# A helical minibinder against a bacterial Hepn domain protein

The starting design is a 94-residue minibinder that lays its first two helices against a largely helical surface of the target, a bacterial Hepn domain protein.

Target sequence: MADIKLVKEWFQYASNDLIIAQHAINDVYPKLLEIACYHCQQSAEKSLKGYLFFKDIEPPKKHDLRLLNSLCLELDKAFEVIRPYCADLTGYGVLTRYPNELDVDEAITKSVLDKAKQVYDFCLMKVSIVEIEMAEKENE

Starting design: GEEEERREDQERFKRVVKEEFEALAARIERALERGNDELLEKLVALFELMFRFYVSIGRELSGLGPSDADLEDVLARMRDSLEDLFERVRRRRQ

All structures and binding outcomes here come from computation, not measurement. Residues belong to the binder unless marked as the target's.

On helix 1, F13 and V16 rest against target V81, while D9, R12, E20, R27 and R34 form salt bridges. Helix 2 sets L39, L43, L46, M50 and F53 along the target helix that carries F122, M125, I129 and I132. Each design is compared with its parent, the best design up to that point.

## The polar edges

What affinity change is expected from R12E, K42N and S56L together? A decrease. The starting R12 pairs with target E80, K42 grazes target I132, and S56 hydrogen-bonds to target Q118. Leucine cannot make that bond, and glutamate would face a like charge. The design has no reliable pose, however, and no single substitution can be blamed.

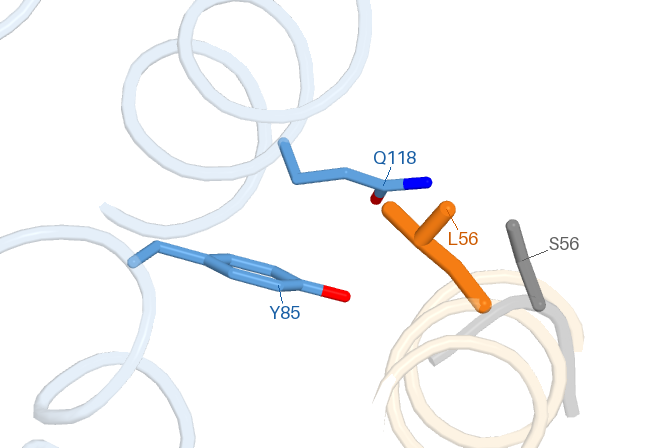
S56L near target Y85 and Q118, with the variant laid onto the parent's pose, the old side chain gray, the new one orange and target residues blue. Here and below, any dashes link polar atoms that lie close in one sampled model; some don't hold up in repeat predictions, and the text doesn't count them.

In what direction would E20N, R27E and I57L move predicted binding? Downward. In the parent, E20 pairs with target K126, R27 pairs with target E136, and I57 leans on target Y85. Removing one charge and reversing another plausibly costs both salt bridges, though the new placement is too uncertain to show it.

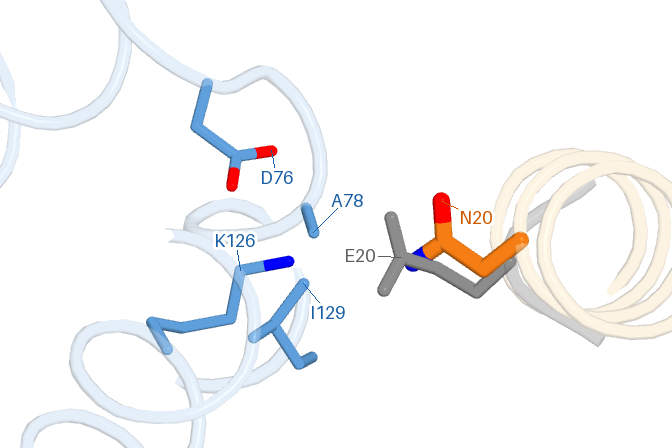
E20N near target D76, A78, K126 and I129, with the variant laid onto the parent's pose.

Is R12D a predicted upgrade over the parent? No, it is a sideways move. Aspartate gives up the salt bridge to target E80 and finds no lasting partner. V16 also loses contacts, while K42 and L49 gain some. The bridge appears dispensable, or else is offset by those gains. The starting design remains the parent.

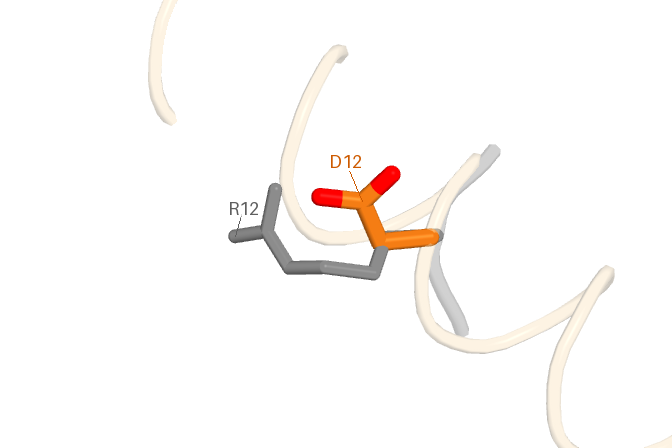
R12D, with the old binder laid onto the new pose and no target residue near enough to draw.

## Helix 1 and its neighbors on helix 2

If only gains in predicted binding are worth keeping, does F13V qualify? It does; binding goes up. Phenylalanine touches target V81, whereas valine reaches both V81 and E80 of the target, and V16 picks up target K77. A smaller hydrophobic side chain may let helix 1 settle more comfortably. This design becomes the parent.

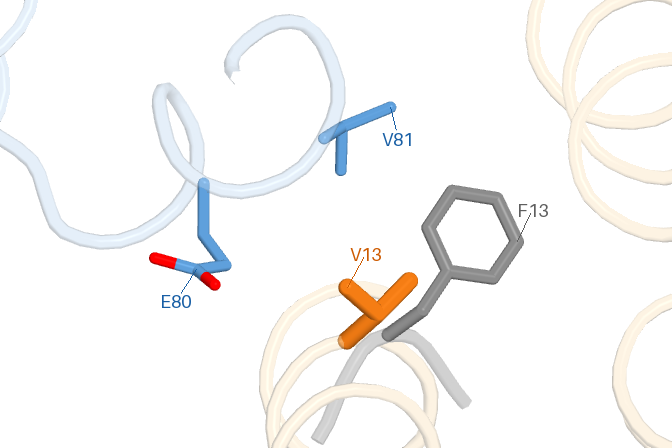
F13V beside target E80 and V81.

What is the expected affinity change with E20D, R27Y and F53W? A large decrease. The substitutions shorten the partner of target K126, remove the charge facing target E136, and enlarge the ring lying on target Q118, D121 and F122. Any of these could matter, and no dependable pose emerges to separate them.

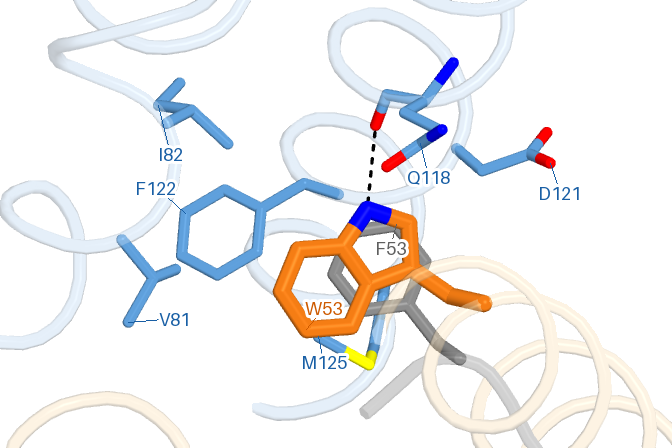
F53W among target V81, I82, Q118, D121, F122 and M125.

Which way, if any, would L39F move modelled binding? Downward. Leucine and phenylalanine both lie against target E136, so the ring adds bulk without a new partner. V16 trades target K77 for target V81, hinting at a small shift, but the contacts do not clearly explain the loss.

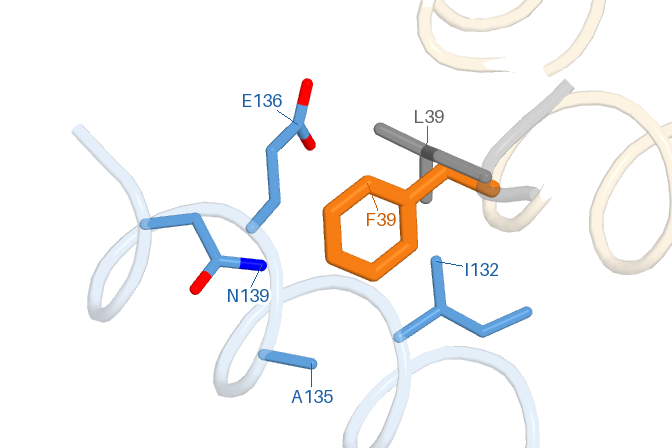
L39F near target I132, A135, E136 and N139.

Do V16A, L39S and L61P make an upgrade in predicted binding? No, a downgrade. Alanine no longer reaches target K77 and A78, and serine only brushes target E136. Position 61 has no stable contact either way, but proline may disturb helix 2, and neighboring E60 loses its hydrogen bond to target Y85.

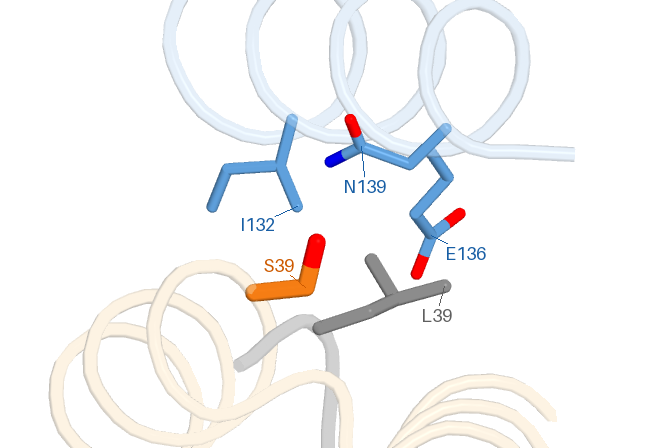
L39S near target I132, E136 and N139.

Does the combination of V16Y, K42R and L43A qualify as a predicted gain? It does, by a wide margin. Tyrosine keeps valine's contacts with target K77 and A78 using a broader side chain. Arginine settles onto target I132, which lysine only skims, as position 43 withdraws from it. R30 and R34 gain salt bridges to target E136, suggesting a closer fit at that end. The credit belongs to the group, and all three pass into the new parent.

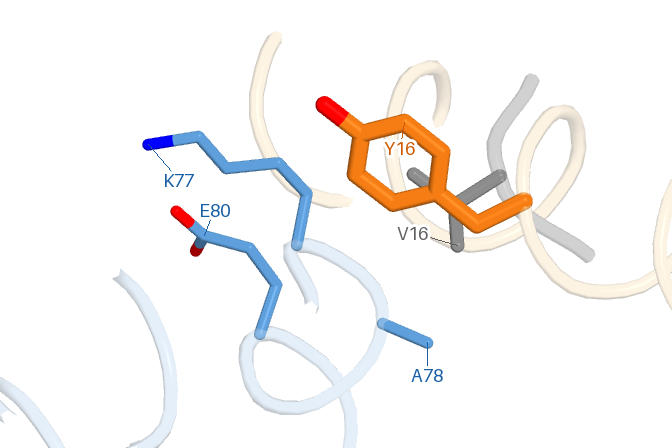
V16Y beside target K77, A78 and E80.

## The middle of helix 2

How is affinity expected to change with F53V, V74N and S81K? It falls sharply. Valine keeps phenylalanine's contacts with target D121, F122 and M125 but misses target Q118, and R34 loses its salt bridges. Binder positions 74 and 81 lie on helix 3 without lasting target contacts, so any effect of theirs is probably indirect, perhaps through the fold.

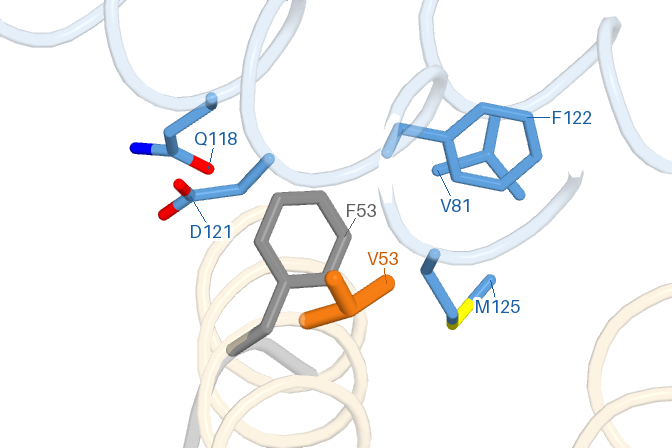
F53V among target V81, Q118, D121, F122 and M125.

Where would R12A, L46H and L49Q take predicted binding? Far downward. R12 hardly touches the target in this parent, but L46 covers target M125, S128, I129 and I132, and L49 also rests on target M125. Polar side chains are a likely mismatch for this greasy patch, although the design yields no trustworthy pose to confirm that.

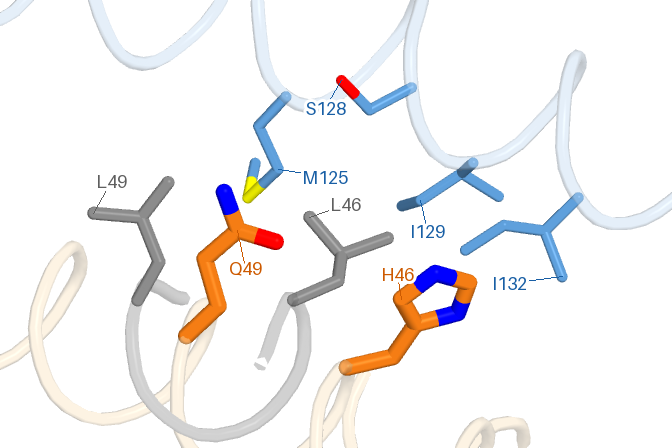
L46H and L49Q facing target M125, S128, I129 and I132.

Are M50I, F53V and E60G together an upgrade for modelled binding? No, they are a downgrade. Methionine spans target M125 and I129, while isoleucine reaches only the first. Valine again misses target Q118, and glycine cannot keep the hydrogen bond to target Y85. The binder shifts, and Y16 leaves target K77 and A78.

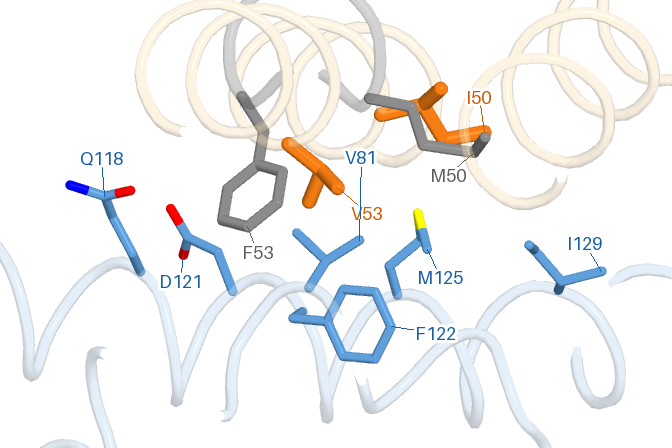
F53V and M50I near target V81, Q118, D121, F122, M125 and I129.

## The charged flank and the central patch

Does R27M earn a place as a predicted improvement? It does not; binding goes down. Arginine forms salt bridges with target E133 and E136. Methionine still touches target E133 and adds target I132, but has no charge. Hydrophobic contact seems a poor exchange for charge pairing on this acidic stretch.

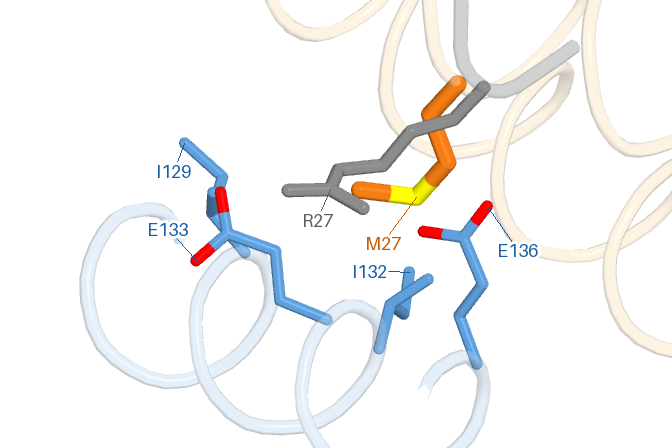
R27M near target I129, I132, E133 and E136.

What affinity change is expected from E5R? None to speak of. Neither side chain makes sustained contact with the target, which fits the indifference to a reversed charge. The parent keeps E5.

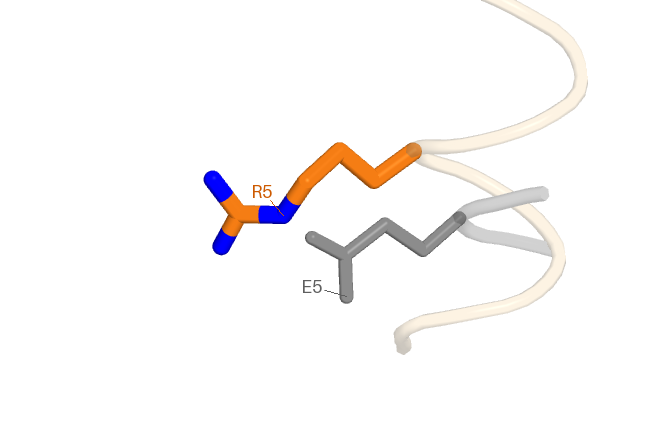
E5R, with no target residue near enough to draw.

In what direction would F53V alone move predicted binding? Neither; it stays about level. Valine drops target Q118 but holds target D121, F122 and M125, so the aromatic ring looks unnecessary. This suggests that the two earlier losses involving F53V depend on the accompanying substitutions. The parent is unchanged.

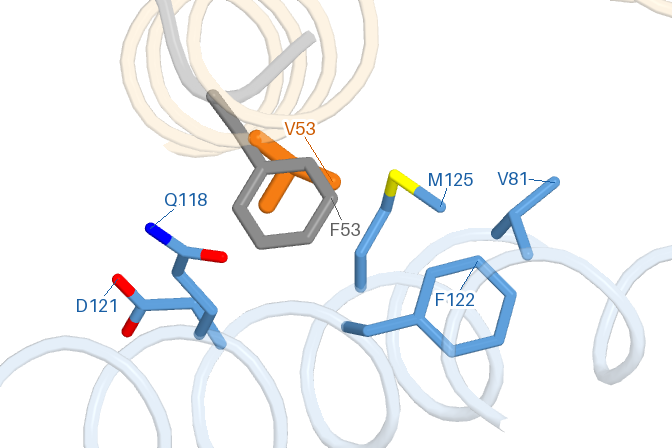
F53V on its own, near target V81, Q118, D121, F122 and M125.

Is M50I alone a predicted upgrade? No, it is a severe downgrade, and the binder has no convincing placement. Methionine's long, flexible chain lies across target M125 and I129. Isoleucine is also hydrophobic, but it is shorter and branches near the backbone, so shape probably matters. Why it fares less badly alongside F53V and E60G is unclear.

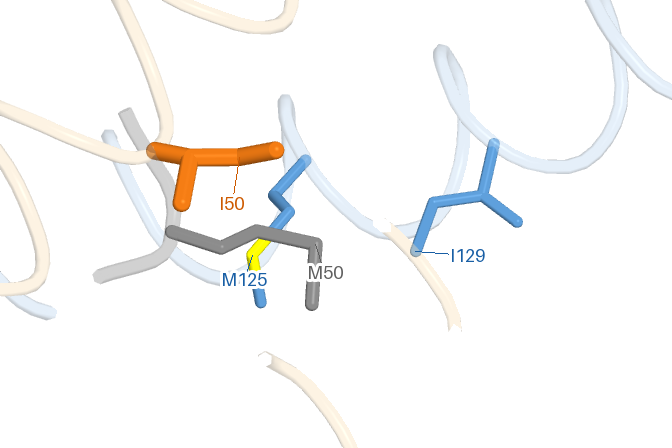
M50I beside target M125 and I129.

Do D9N, Y16I and F53Y qualify as a gain in modelled binding? They do not; it drops steeply. Asparagine removes a like charge near target E80, isoleucine replaces the ring on target K77 and A78, and tyrosine adds a hydroxyl at the patch around target F122. With the pose uncertain, their effects cannot be told apart.

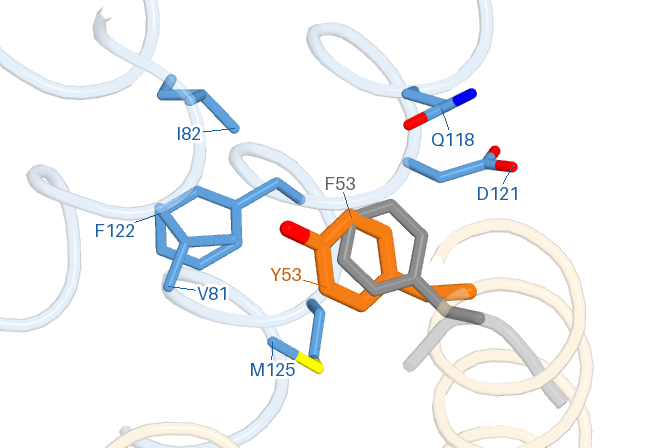
F53Y among target V81, I82, Q118, D121, F122 and M125.

What is the expected affinity change for R42I? A large decrease, with no reliable pose. Arginine lies on target I132, which might seem to invite isoleucine. Yet that contact also vanishes with F53V alone, at no clear cost, so it cannot readily explain this result. Arginine's length or its charge near an acidic surface may be what counts.

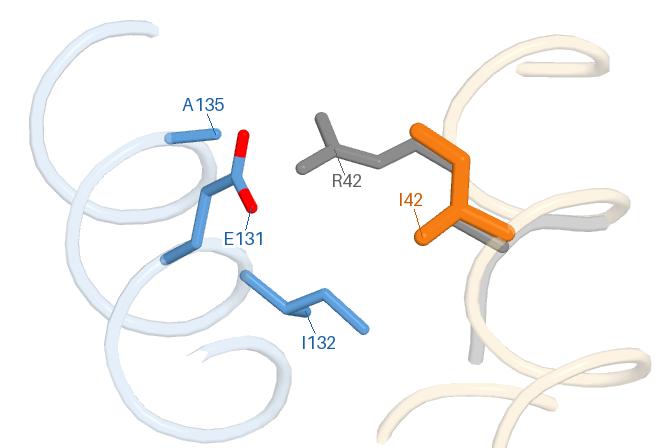
R42I near target E131, I132 and A135.

Which way would E5R, R6L and F53V move predicted binding? Upward. Positions 5 and 6 stay clear of the target, and V53 holds target D121, F122 and M125. Y16 gains a hydrogen bond to the backbone of target K77 and contact with target V81, while R42 and L46 release target I132. E5R and F53V are each neutral alone, so the gain may come from R6L or from the combination. All three are carried forward.

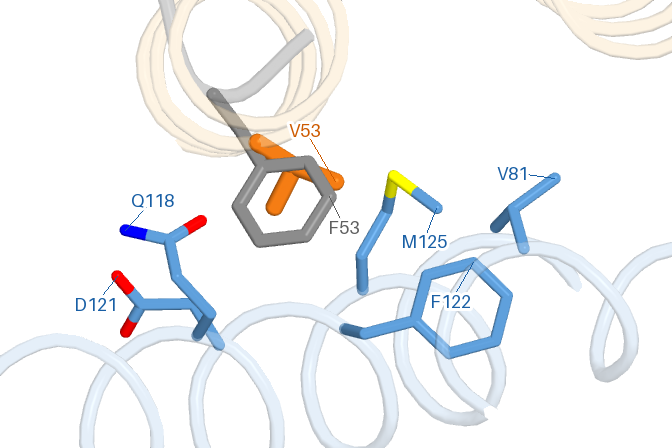
F53V, here combined with E5R and R6L, near target V81, Q118, D121, F122 and M125.

Are E20D, L39S and A43G a predicted upgrade over this parent? No, a large downgrade. Aspartate preserves the salt bridge to target K126 and the contact with target I129. Serine, though, abandons target I132 and E136, glycine may loosen helix 2, and R34 loses its bridge to target E136. The visible losses lie mainly at that end of the interface.

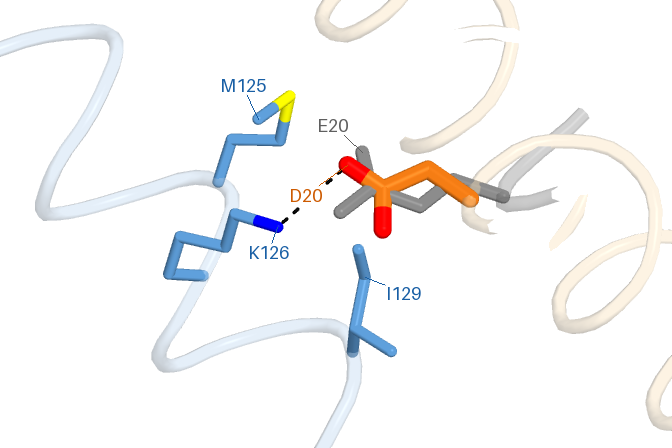
E20D beside target M125, K126 and I129.

## What this target wants

The best design overall carries E5R, R6L, F13V, V16Y, K42R, L43A and F53V. Its predicted binding is far better than that of the starting design, and its interface is modelled with confidence.

Final design: GEEERLREDQERVKRYVKEEFEALAARIERALERGNDELLERAVALFELMFRVYVSIGRELSGLGPSDADLEDVLARMRDSLEDLFERVRRRRQ

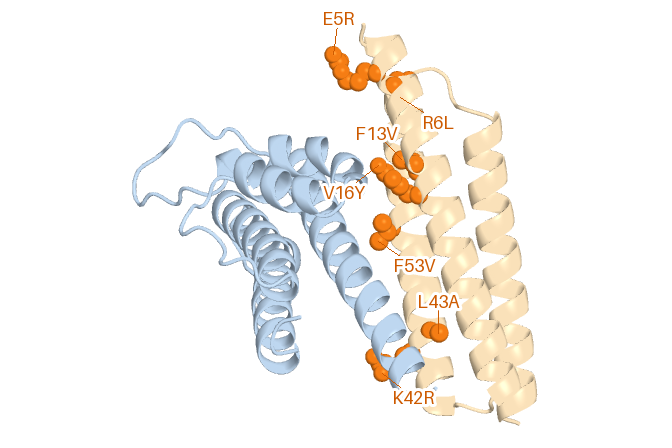
The whole final complex, with the target pale blue, the binder pale orange and side chains that differ from the start as orange spheres.

The predictions favor a hydrophobic stripe of L46, L49, M50 and V53 over target F122, M125 and I129, with leucine at 39 and isoleucine at 57 covering its ends. Position 50 prefers methionine to isoleucine, while 53 can be small. On helix 1 they favor compact V13 against target V81 and, with less direct evidence, Y16 against target K77 and A78.

Around that core, the favored design matches charges: E20 faces target K126, R52 faces target D121, and R27, R30 and R34 face the acidic patch of target E133 and E136. S56 hydrogen-bonds to target Q118.

The predictions argue most directly against M50I, R42I, R27M and L39F. On the weaker evidence of combined substitutions, they also disfavor polar residues at 39, 46 and 49, larger rings at 53, and glycine or proline in helix 2.